# Side-chain replacements in a minibinder against a DUF2188 domain-containing protein

The target is a DUF2188 domain-containing protein from Alphaproteobacteria.

Target sequence: MSTAGKQIVVEGHSFEIMTQQQGSTWSVEVVNSAKTAFAFDPTFKSEEDAIAHASDALQSTDINTYLG

Starting binder sequence: MILFEKEAIVEDKNGEVYTVIVRRWDDRIRAYALGSNEKTRILDVERNVIRFMIKGFPMEAVIEDGEVRIYPIPEGNQ

Predicted complex (target, then binder):
Amino acid sequence: MSTAGKQIVVEGHSFEIMTQQQGSTWSVEVVNSAKTAFAFDPTFKSEEDAIAHASDALQSTDINTYLG
Amino acid sequence: MILFEKEAIVEDKNGEVYTVIVRRWDDRIRAYALGSNEKTRILDVERNVIRFMIKGFPMEAVIEDGEVRIYPIPEGNQ
């Protein structure tokens, strides 16, 4: 169907990492369990780079930034 | 597939300037902070309006007649 989001658990909280291609670049967002989306700068050159950035952000920032 | 994409500039109360890209697809609207590695927290999406936050500052982008205007949202009543 659509590209299934990659699921990651950080400090007991579940997130879905979702990507979308727009021409030659990729965008990425993370969606928390409350369905709040956080969208990152859409200048990634590959899906892998977009996913890595979102994953790193979730793991290197106070997780409360991504809750609610 | 993007149906609409426009950039606009907005300044927060601390004087920091963001270039924001607003994209509309057939099923959603999203806003992005370009070029600063900042993320946007999507607060609410209506037919022609998206509300979001950059670094805790809430903002509203309004799509009208093929243009986008972005305004800060007063945070005292949220």

All structures and effects on binding described here are computed predictions, not measurements.

## Glutamine in place of Arg23

Arg23, on the binder's second strand, lies against target Gln22 and Pro42. Glutamine here is computed to be strongly unfavorable, so the starting design remains the reference. The variant has no reliable predicted pose. Glutamine is shorter and lacks arginine's broad, flat end, so it may fail to span those target residues.

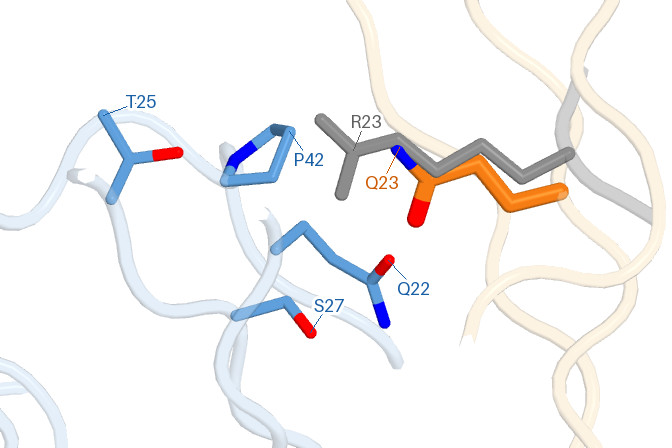
Glutamine in place of Arg23, laid onto the reference pose, with the old side chain gray, the new one orange and target Gln22 and Pro42 blue. Dashes in these pictures mark polar contacts in a single prediction; the text follows the consensus of the predictions, so the two can differ.

## Leucine in place of Ile2, proline in place of Lys39

Both are binder loop positions: Ile2 touches target Gln22, and Lys39 rests on target Phe38, Phe40 and Tyr66. The pair is computed to be favorable and becomes the reference. Leucine keeps the Gln22 contact, while proline keeps the aromatic contacts and adds target Ala39. An uncharged ring that stiffens the loop plausibly suits this patch, though either replacement could be responsible.

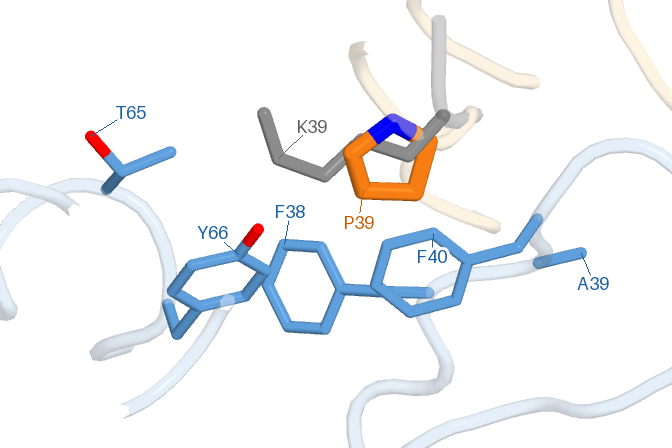
Proline in place of Lys39, with target Phe38, Ala39, Phe40 and Tyr66.

## Tryptophan in place of Tyr32, asparagine in place of Leu34

Tyr32, on the binder's third strand, covers target Ser27, Ala39 and Pro42, and loop residue Leu34 also meets that proline. This variant is computed to be unfavorable and is dropped. Tryptophan leaves Ser27 and hydrogen-bonds to the backbone of target Phe40, while asparagine only grazes target Asp41. Binder Gly35 loses its backbone hydrogen bond to Asp41, so the new contacts may cost more than they return.

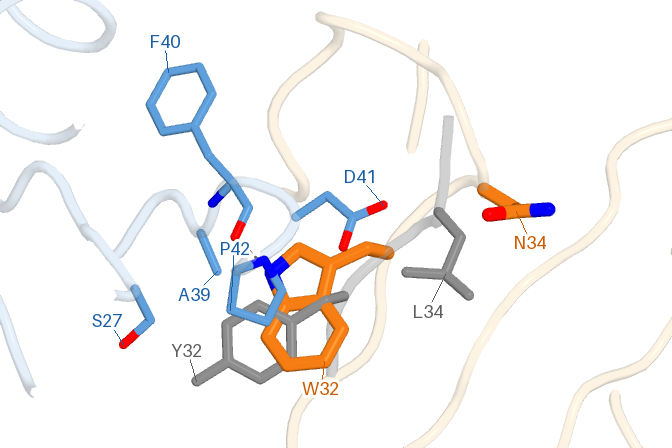
Tryptophan in place of Tyr32 and asparagine in place of Leu34, with target Ser27 and Ala39 through Pro42.

## Isoleucine in place of Arg23

Isoleucine replaces the arginine that spans target Gln22 and Pro42. The result is computed to be unfavorable, and arginine stays. Isoleucine hardly reaches either residue, which suggests that a short, branched side chain cannot cover the distance.

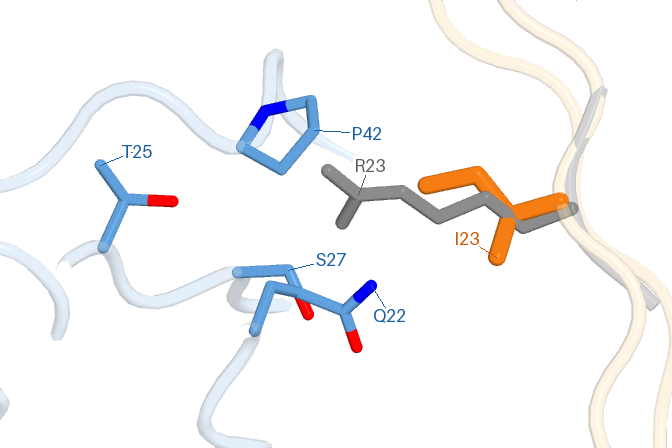
Isoleucine in place of Arg23, with target Gln22 and Pro42.

## Threonine in place of Ile21, lysine in place of Pro39

Binder Ile21, on the second strand, just brushes target Pro42, and binder Pro39 sits on the aromatic patch. Together the replacements are computed to be strongly unfavorable, and neither is kept. No dependable pose emerges. The starting design does dock with Lys39, so the polar threonine probably contributes to the loss.

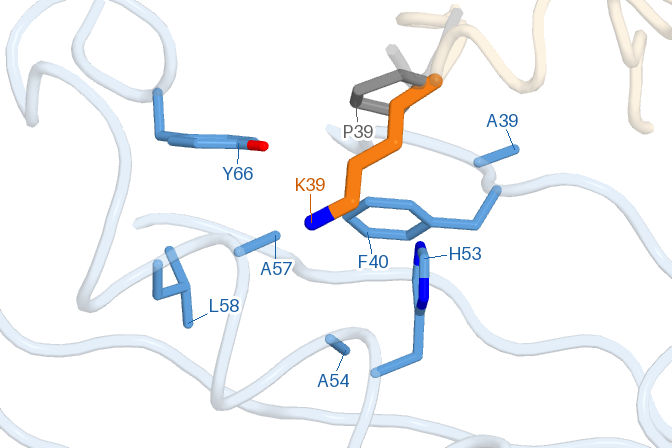
Lysine in place of Pro39, laid onto the reference pose, with target Ala39, Phe40 and Tyr66.

## Serine in place of Arg41

Arg41, on the binder's fourth strand, runs along target Thr36 and Phe38 and hydrogen-bonds to the backbone of target Leu67 and Gly68. Serine is computed to be strongly unfavorable, leaving the reference unchanged. The binder can no longer be placed with confidence, presumably because serine is too short to supply either the packing or those hydrogen bonds.

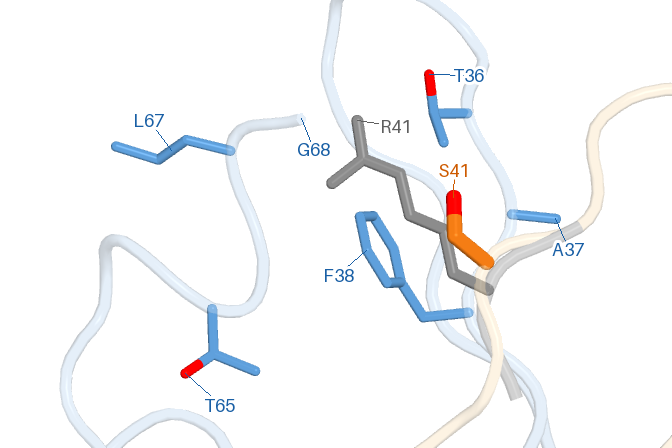
Serine in place of Arg41, with target Thr36, Phe38, Leu67 and Gly68.

## Valine in place of Pro39, tyrosine in place of Arg41

Binder Pro39 and Arg41 both lean on target Phe38. Replacing both is computed to be strongly unfavorable, and the variant is set aside without a trustworthy pose. Valine may loosen the loop, or tyrosine's rigid ring may fit poorly where a flexible chain lay.

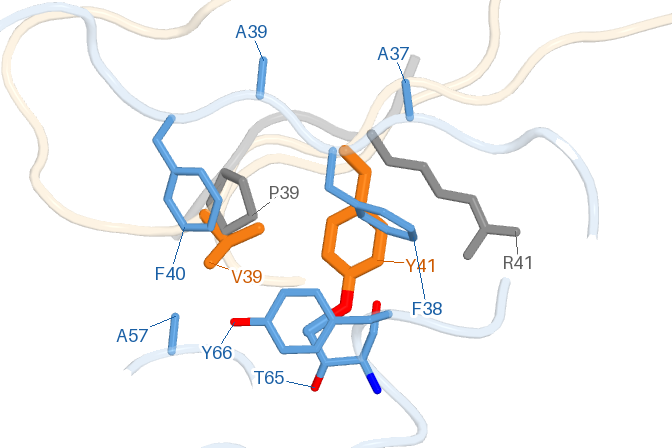
Valine in place of Pro39 and tyrosine in place of Arg41, with target Phe38, Phe40 and Tyr66.

## Alanine in place of Arg23, glutamate in place of Arg28

Binder Arg23 contacts target Gln22 and Pro42, while Arg28, on the third strand, touches target Met1 and hydrogen-bonds to target Gln20. The combination is computed to be strongly unfavorable, so both arginines stay. The pose is uncertain, but alanine removes most of a packing surface and glutamate reverses a charge, and either could matter.

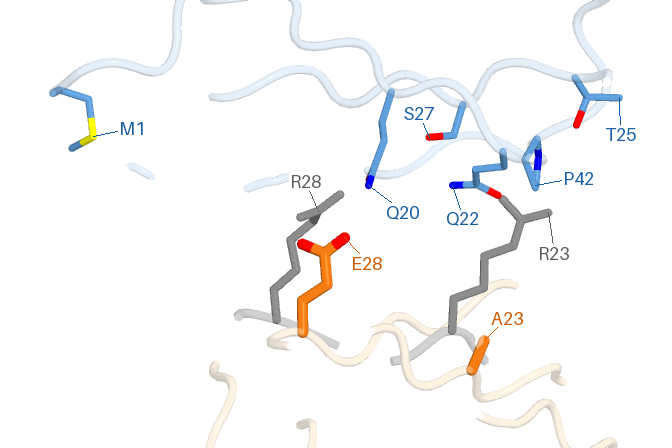
Alanine in place of Arg23 and glutamate in place of Arg28, with target Met1, Gln20, Gln22 and Pro42.

## Phenylalanine in place of Arg30, methionine in place of Tyr32

On the binder's third strand, Arg30 forms a salt bridge with target Glu29, and Tyr32 lies over target Ser27, Ala39 and Pro42. This pair is computed to be strongly unfavorable and is discarded. No convincing complex is predicted, perhaps because Glu29 loses its charged partner just as the neighboring surface loses its aromatic cover.

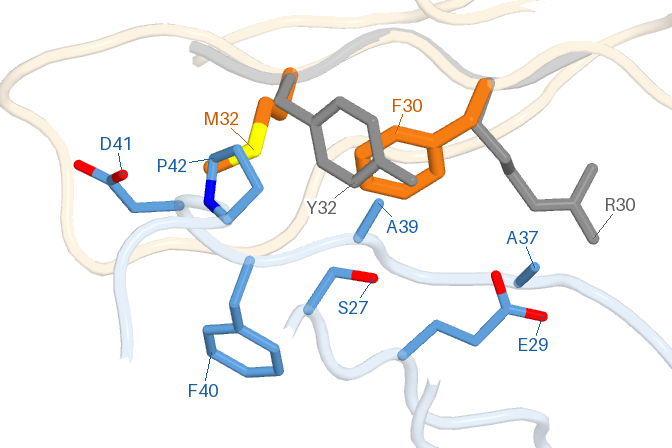
Phenylalanine in place of Arg30 and methionine in place of Tyr32, laid onto the reference pose, with target Glu29, Ala39 and Pro42.

## Arginine in place of Trp25

Trp25, on the binder's second strand, rests against target Gln20. Arginine is computed to be unfavorable, and tryptophan is retained. The new side chain moves to target Gln22, which binder Leu2 and Arg23 both leave, and Arg23 also loses target Pro42. The indole may help hold this edge of the interface in position.

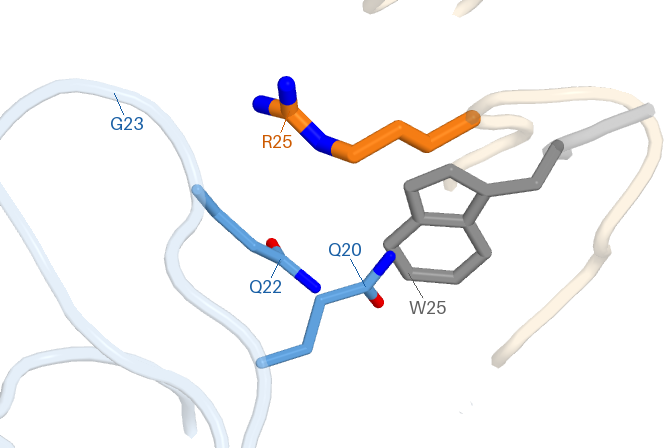
Arginine in place of Trp25, with target Gln20 and Gln22.

## Methionine in place of Arg41

Binder Arg41 offers its stem to target Thr36 and Phe38 and its tip to the target's C-terminal backbone. Methionine is computed to be neutral, and the reference keeps arginine. Methionine loses the hydrogen bonds but preserves the packing and touches target Gly68. Set beside serine, this suggests that a long, flexible chain matters more here than charge.

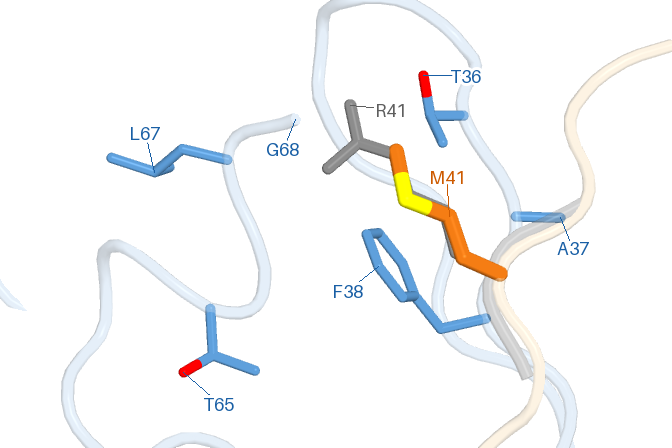
Methionine in place of Arg41, with target Thr36, Phe38 and Gly68.

## Tyrosine in place of Arg23, phenylalanine in place of Pro39

Binder Arg23 reaches target Gln22 and Pro42, and Pro39 meets the target's aromatic patch. The double replacement is computed to be neutral and is not carried forward. Tyrosine keeps arginine's partners, consistent with a need for length and a flat end. Phenylalanine stays on the patch, trading target Ala39 for Thr65. Opposing effects could also be cancelling.

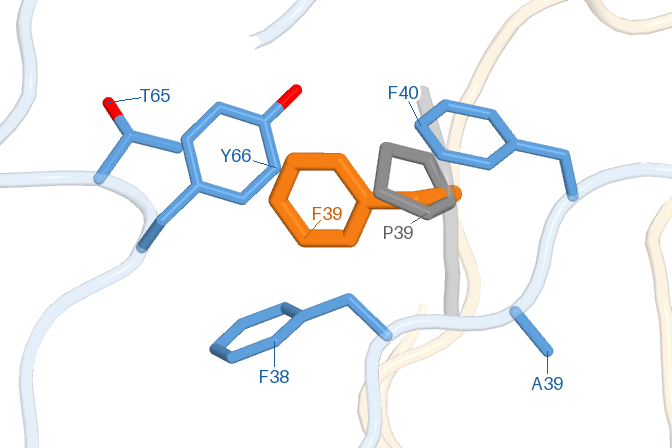
Phenylalanine in place of Pro39, with target Phe38, Phe40, Thr65 and Tyr66.

## Lysine in place of Arg30, isoleucine in place of Arg41

Binder Arg30 pairs with target Glu29, and Arg41 extends across target Thr36 and Phe38 to the C-terminus. The variant is computed to be strongly unfavorable, so the reference stands. Lysine preserves the salt bridge, whereas isoleucine retains only Phe38. Lost reach at position 41 is the likelier cause, although a cost from lysine is not excluded.

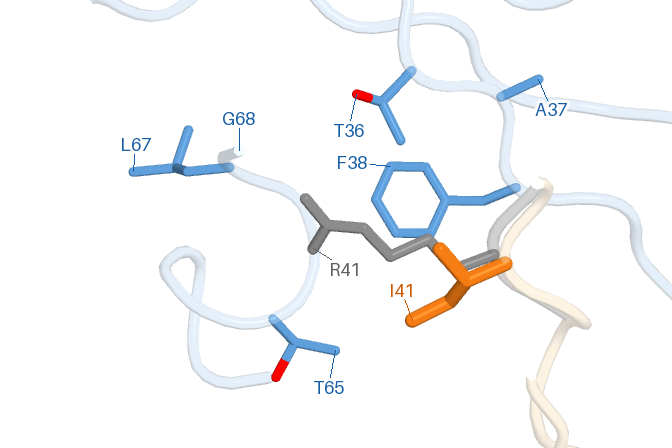
Isoleucine in place of Arg41, with target Thr36, Phe38, Leu67 and Gly68.

## Phenylalanine in place of Met59

Met59, on the binder's sixth strand, makes no consistent contact with the target. Phenylalanine is computed to be favorable, and this variant becomes the reference. The ring makes no lasting contact either, so the interface does not explain the gain. Better packing within the binder is one possibility.

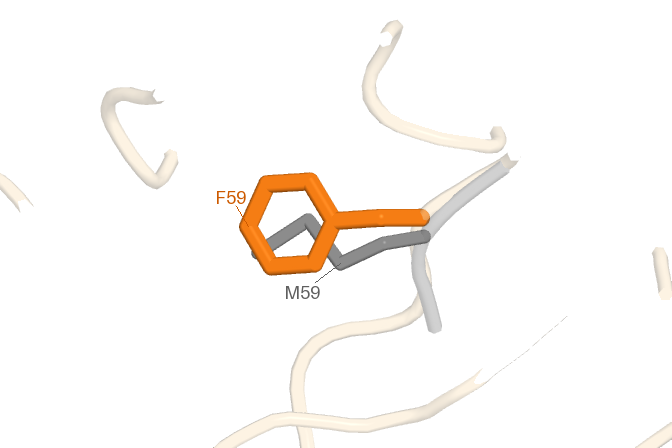
Phenylalanine in place of Met59, with no target residue near enough to show.

## Glutamine in place of Tyr32, aspartate in place of Thr40

Binder Tyr32 covers target Ala39 and Pro42. Thr40, on the fourth strand, hydrogen-bonds to the Ala39 backbone through both its main chain and its side chain. These replacements are computed to be strongly unfavorable and are dropped. No pose is well defined. Losing the ring may hurt, as may putting a carboxylate beside the paired strands.

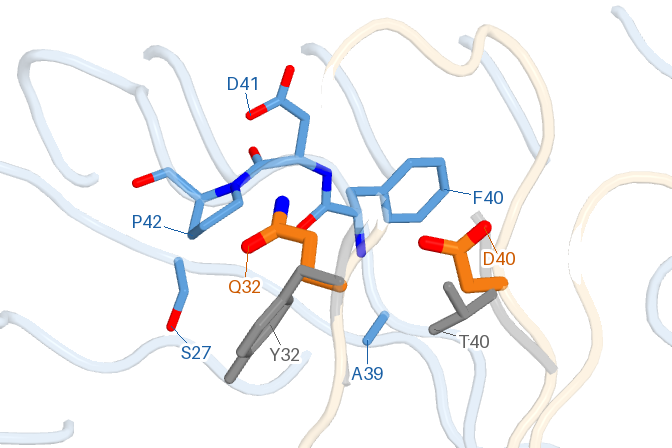
Glutamine in place of Tyr32 and aspartate in place of Thr40, laid onto the reference pose, with target Ala39 and Pro42.

## Alanine in place of Leu34, lysine in place of Pro39

Binder Leu34 contacts target Pro42, and Pro39 contacts target Ala39 and the aromatic patch. The pair is computed to be unfavorable, and neither change is adopted. Alanine merely skims target Asp41, while lysine keeps the aromatic contacts but loses Ala39. Both give up some nonpolar packing, so they may share the cost.

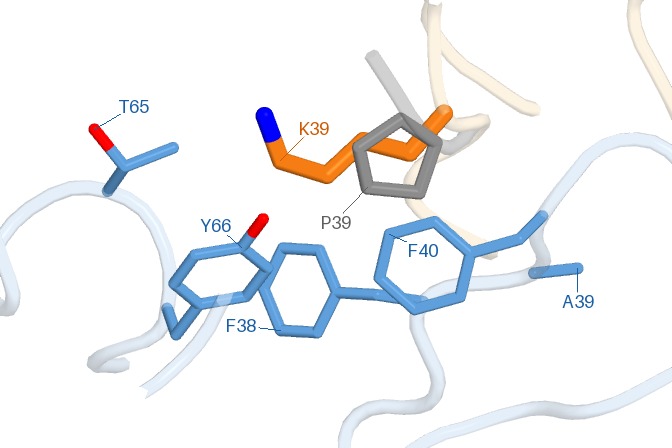
Lysine in place of Pro39, with target Phe38, Ala39, Phe40 and Tyr66.

## Leucine in place of Ile21, phenylalanine in place of Asn37

Binder Ile21 lightly touches target Pro42, and loop residue Asn37 grazes target Phe40 and His53. The variant is computed to be favorable and takes over as the reference. Leucine's contact remains marginal, while phenylalanine settles against His53 and Ala57 on a target helix. That is the visible difference, but it need not be the cause.

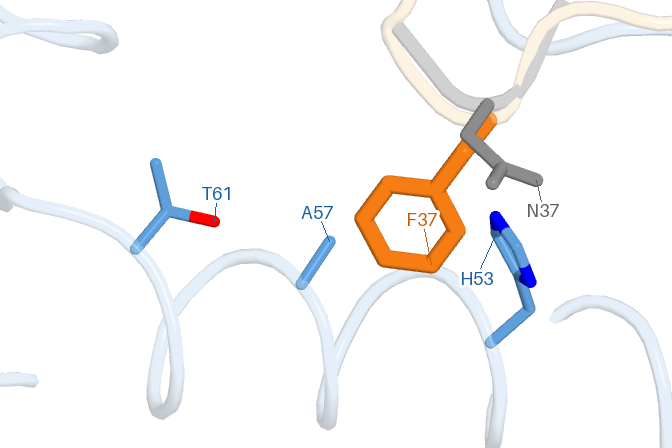
Phenylalanine in place of Asn37, with target His53, Ala57 and Thr61.

## Asparagine in place of Phe37

This replacement removes the binder ring from target His53 and Ala57 while leaving Leu21 in place. It is computed to be neutral, and the reference keeps Phe37. Asparagine again makes only glancing contact with target Phe40 and His53. The helix contact therefore seems to add little, which points to Leu21 for much of the preceding gain, though its contacts do not say why.

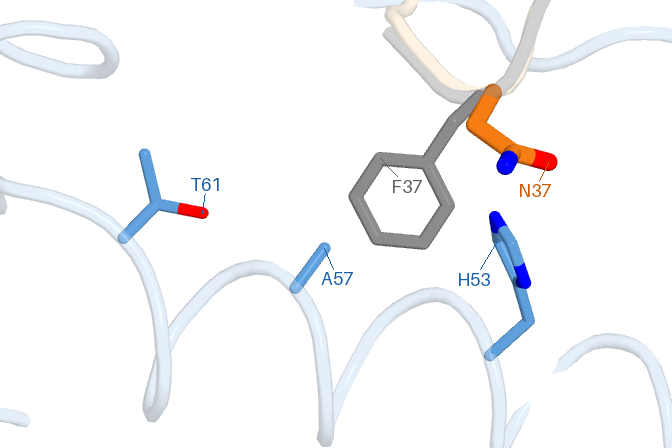
Asparagine in place of Phe37, with target His53, Ala57 and Thr61.

## The resulting design and what the predictions favor

The best design overall carries Leu2, Leu21, Phe37, Pro39 and Phe59. It is computed to be far more favorable than the start, and its interface is predicted with confidence.

Final binder sequence: MLLFEKEAIVEDKNGEVYTVLVRRWDDRIRAYALGSFEPTRILDVERNVIRFMIKGFPFEAVIEDGEVRIYPIPEGNQ

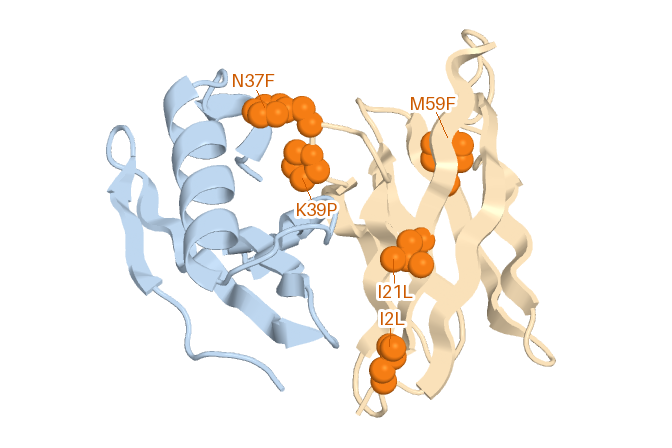
The whole final complex, with the target pale blue, the binder pale orange and side chains that differ from the start as orange spheres.

The predictions favor a binder whose Thr40 and Ile42 pair backbone to backbone with target Ala39 and Ala37. Beside that pairing, binder position 39 appears to suit a nonpolar ring, such as proline, against target Phe38, Phe40 and Tyr66. Position 41 needs a long, flexible chain, arginine or methionine, across target Thr36 and Phe38.

On the neighboring strands, they favor a long, flat-ended side chain at binder position 23 to span target Gln22 and Pro42. The binder's Trp25 and Arg28 hold target Gln20, its Arg30 pairs with target Glu29, and its Tyr32 covers target Ala39 and Pro42. Phe59, and probably Leu21, help with little or no direct contact.

The clearest things to avoid are shorter side chains at binder positions 23 and 41 and arginine at 25. Lysine at 39, threonine at 21, acids at 28 or 40, and replacements of Arg30, Tyr32 or Leu34 also look unfavorable, though that evidence comes only from paired replacements.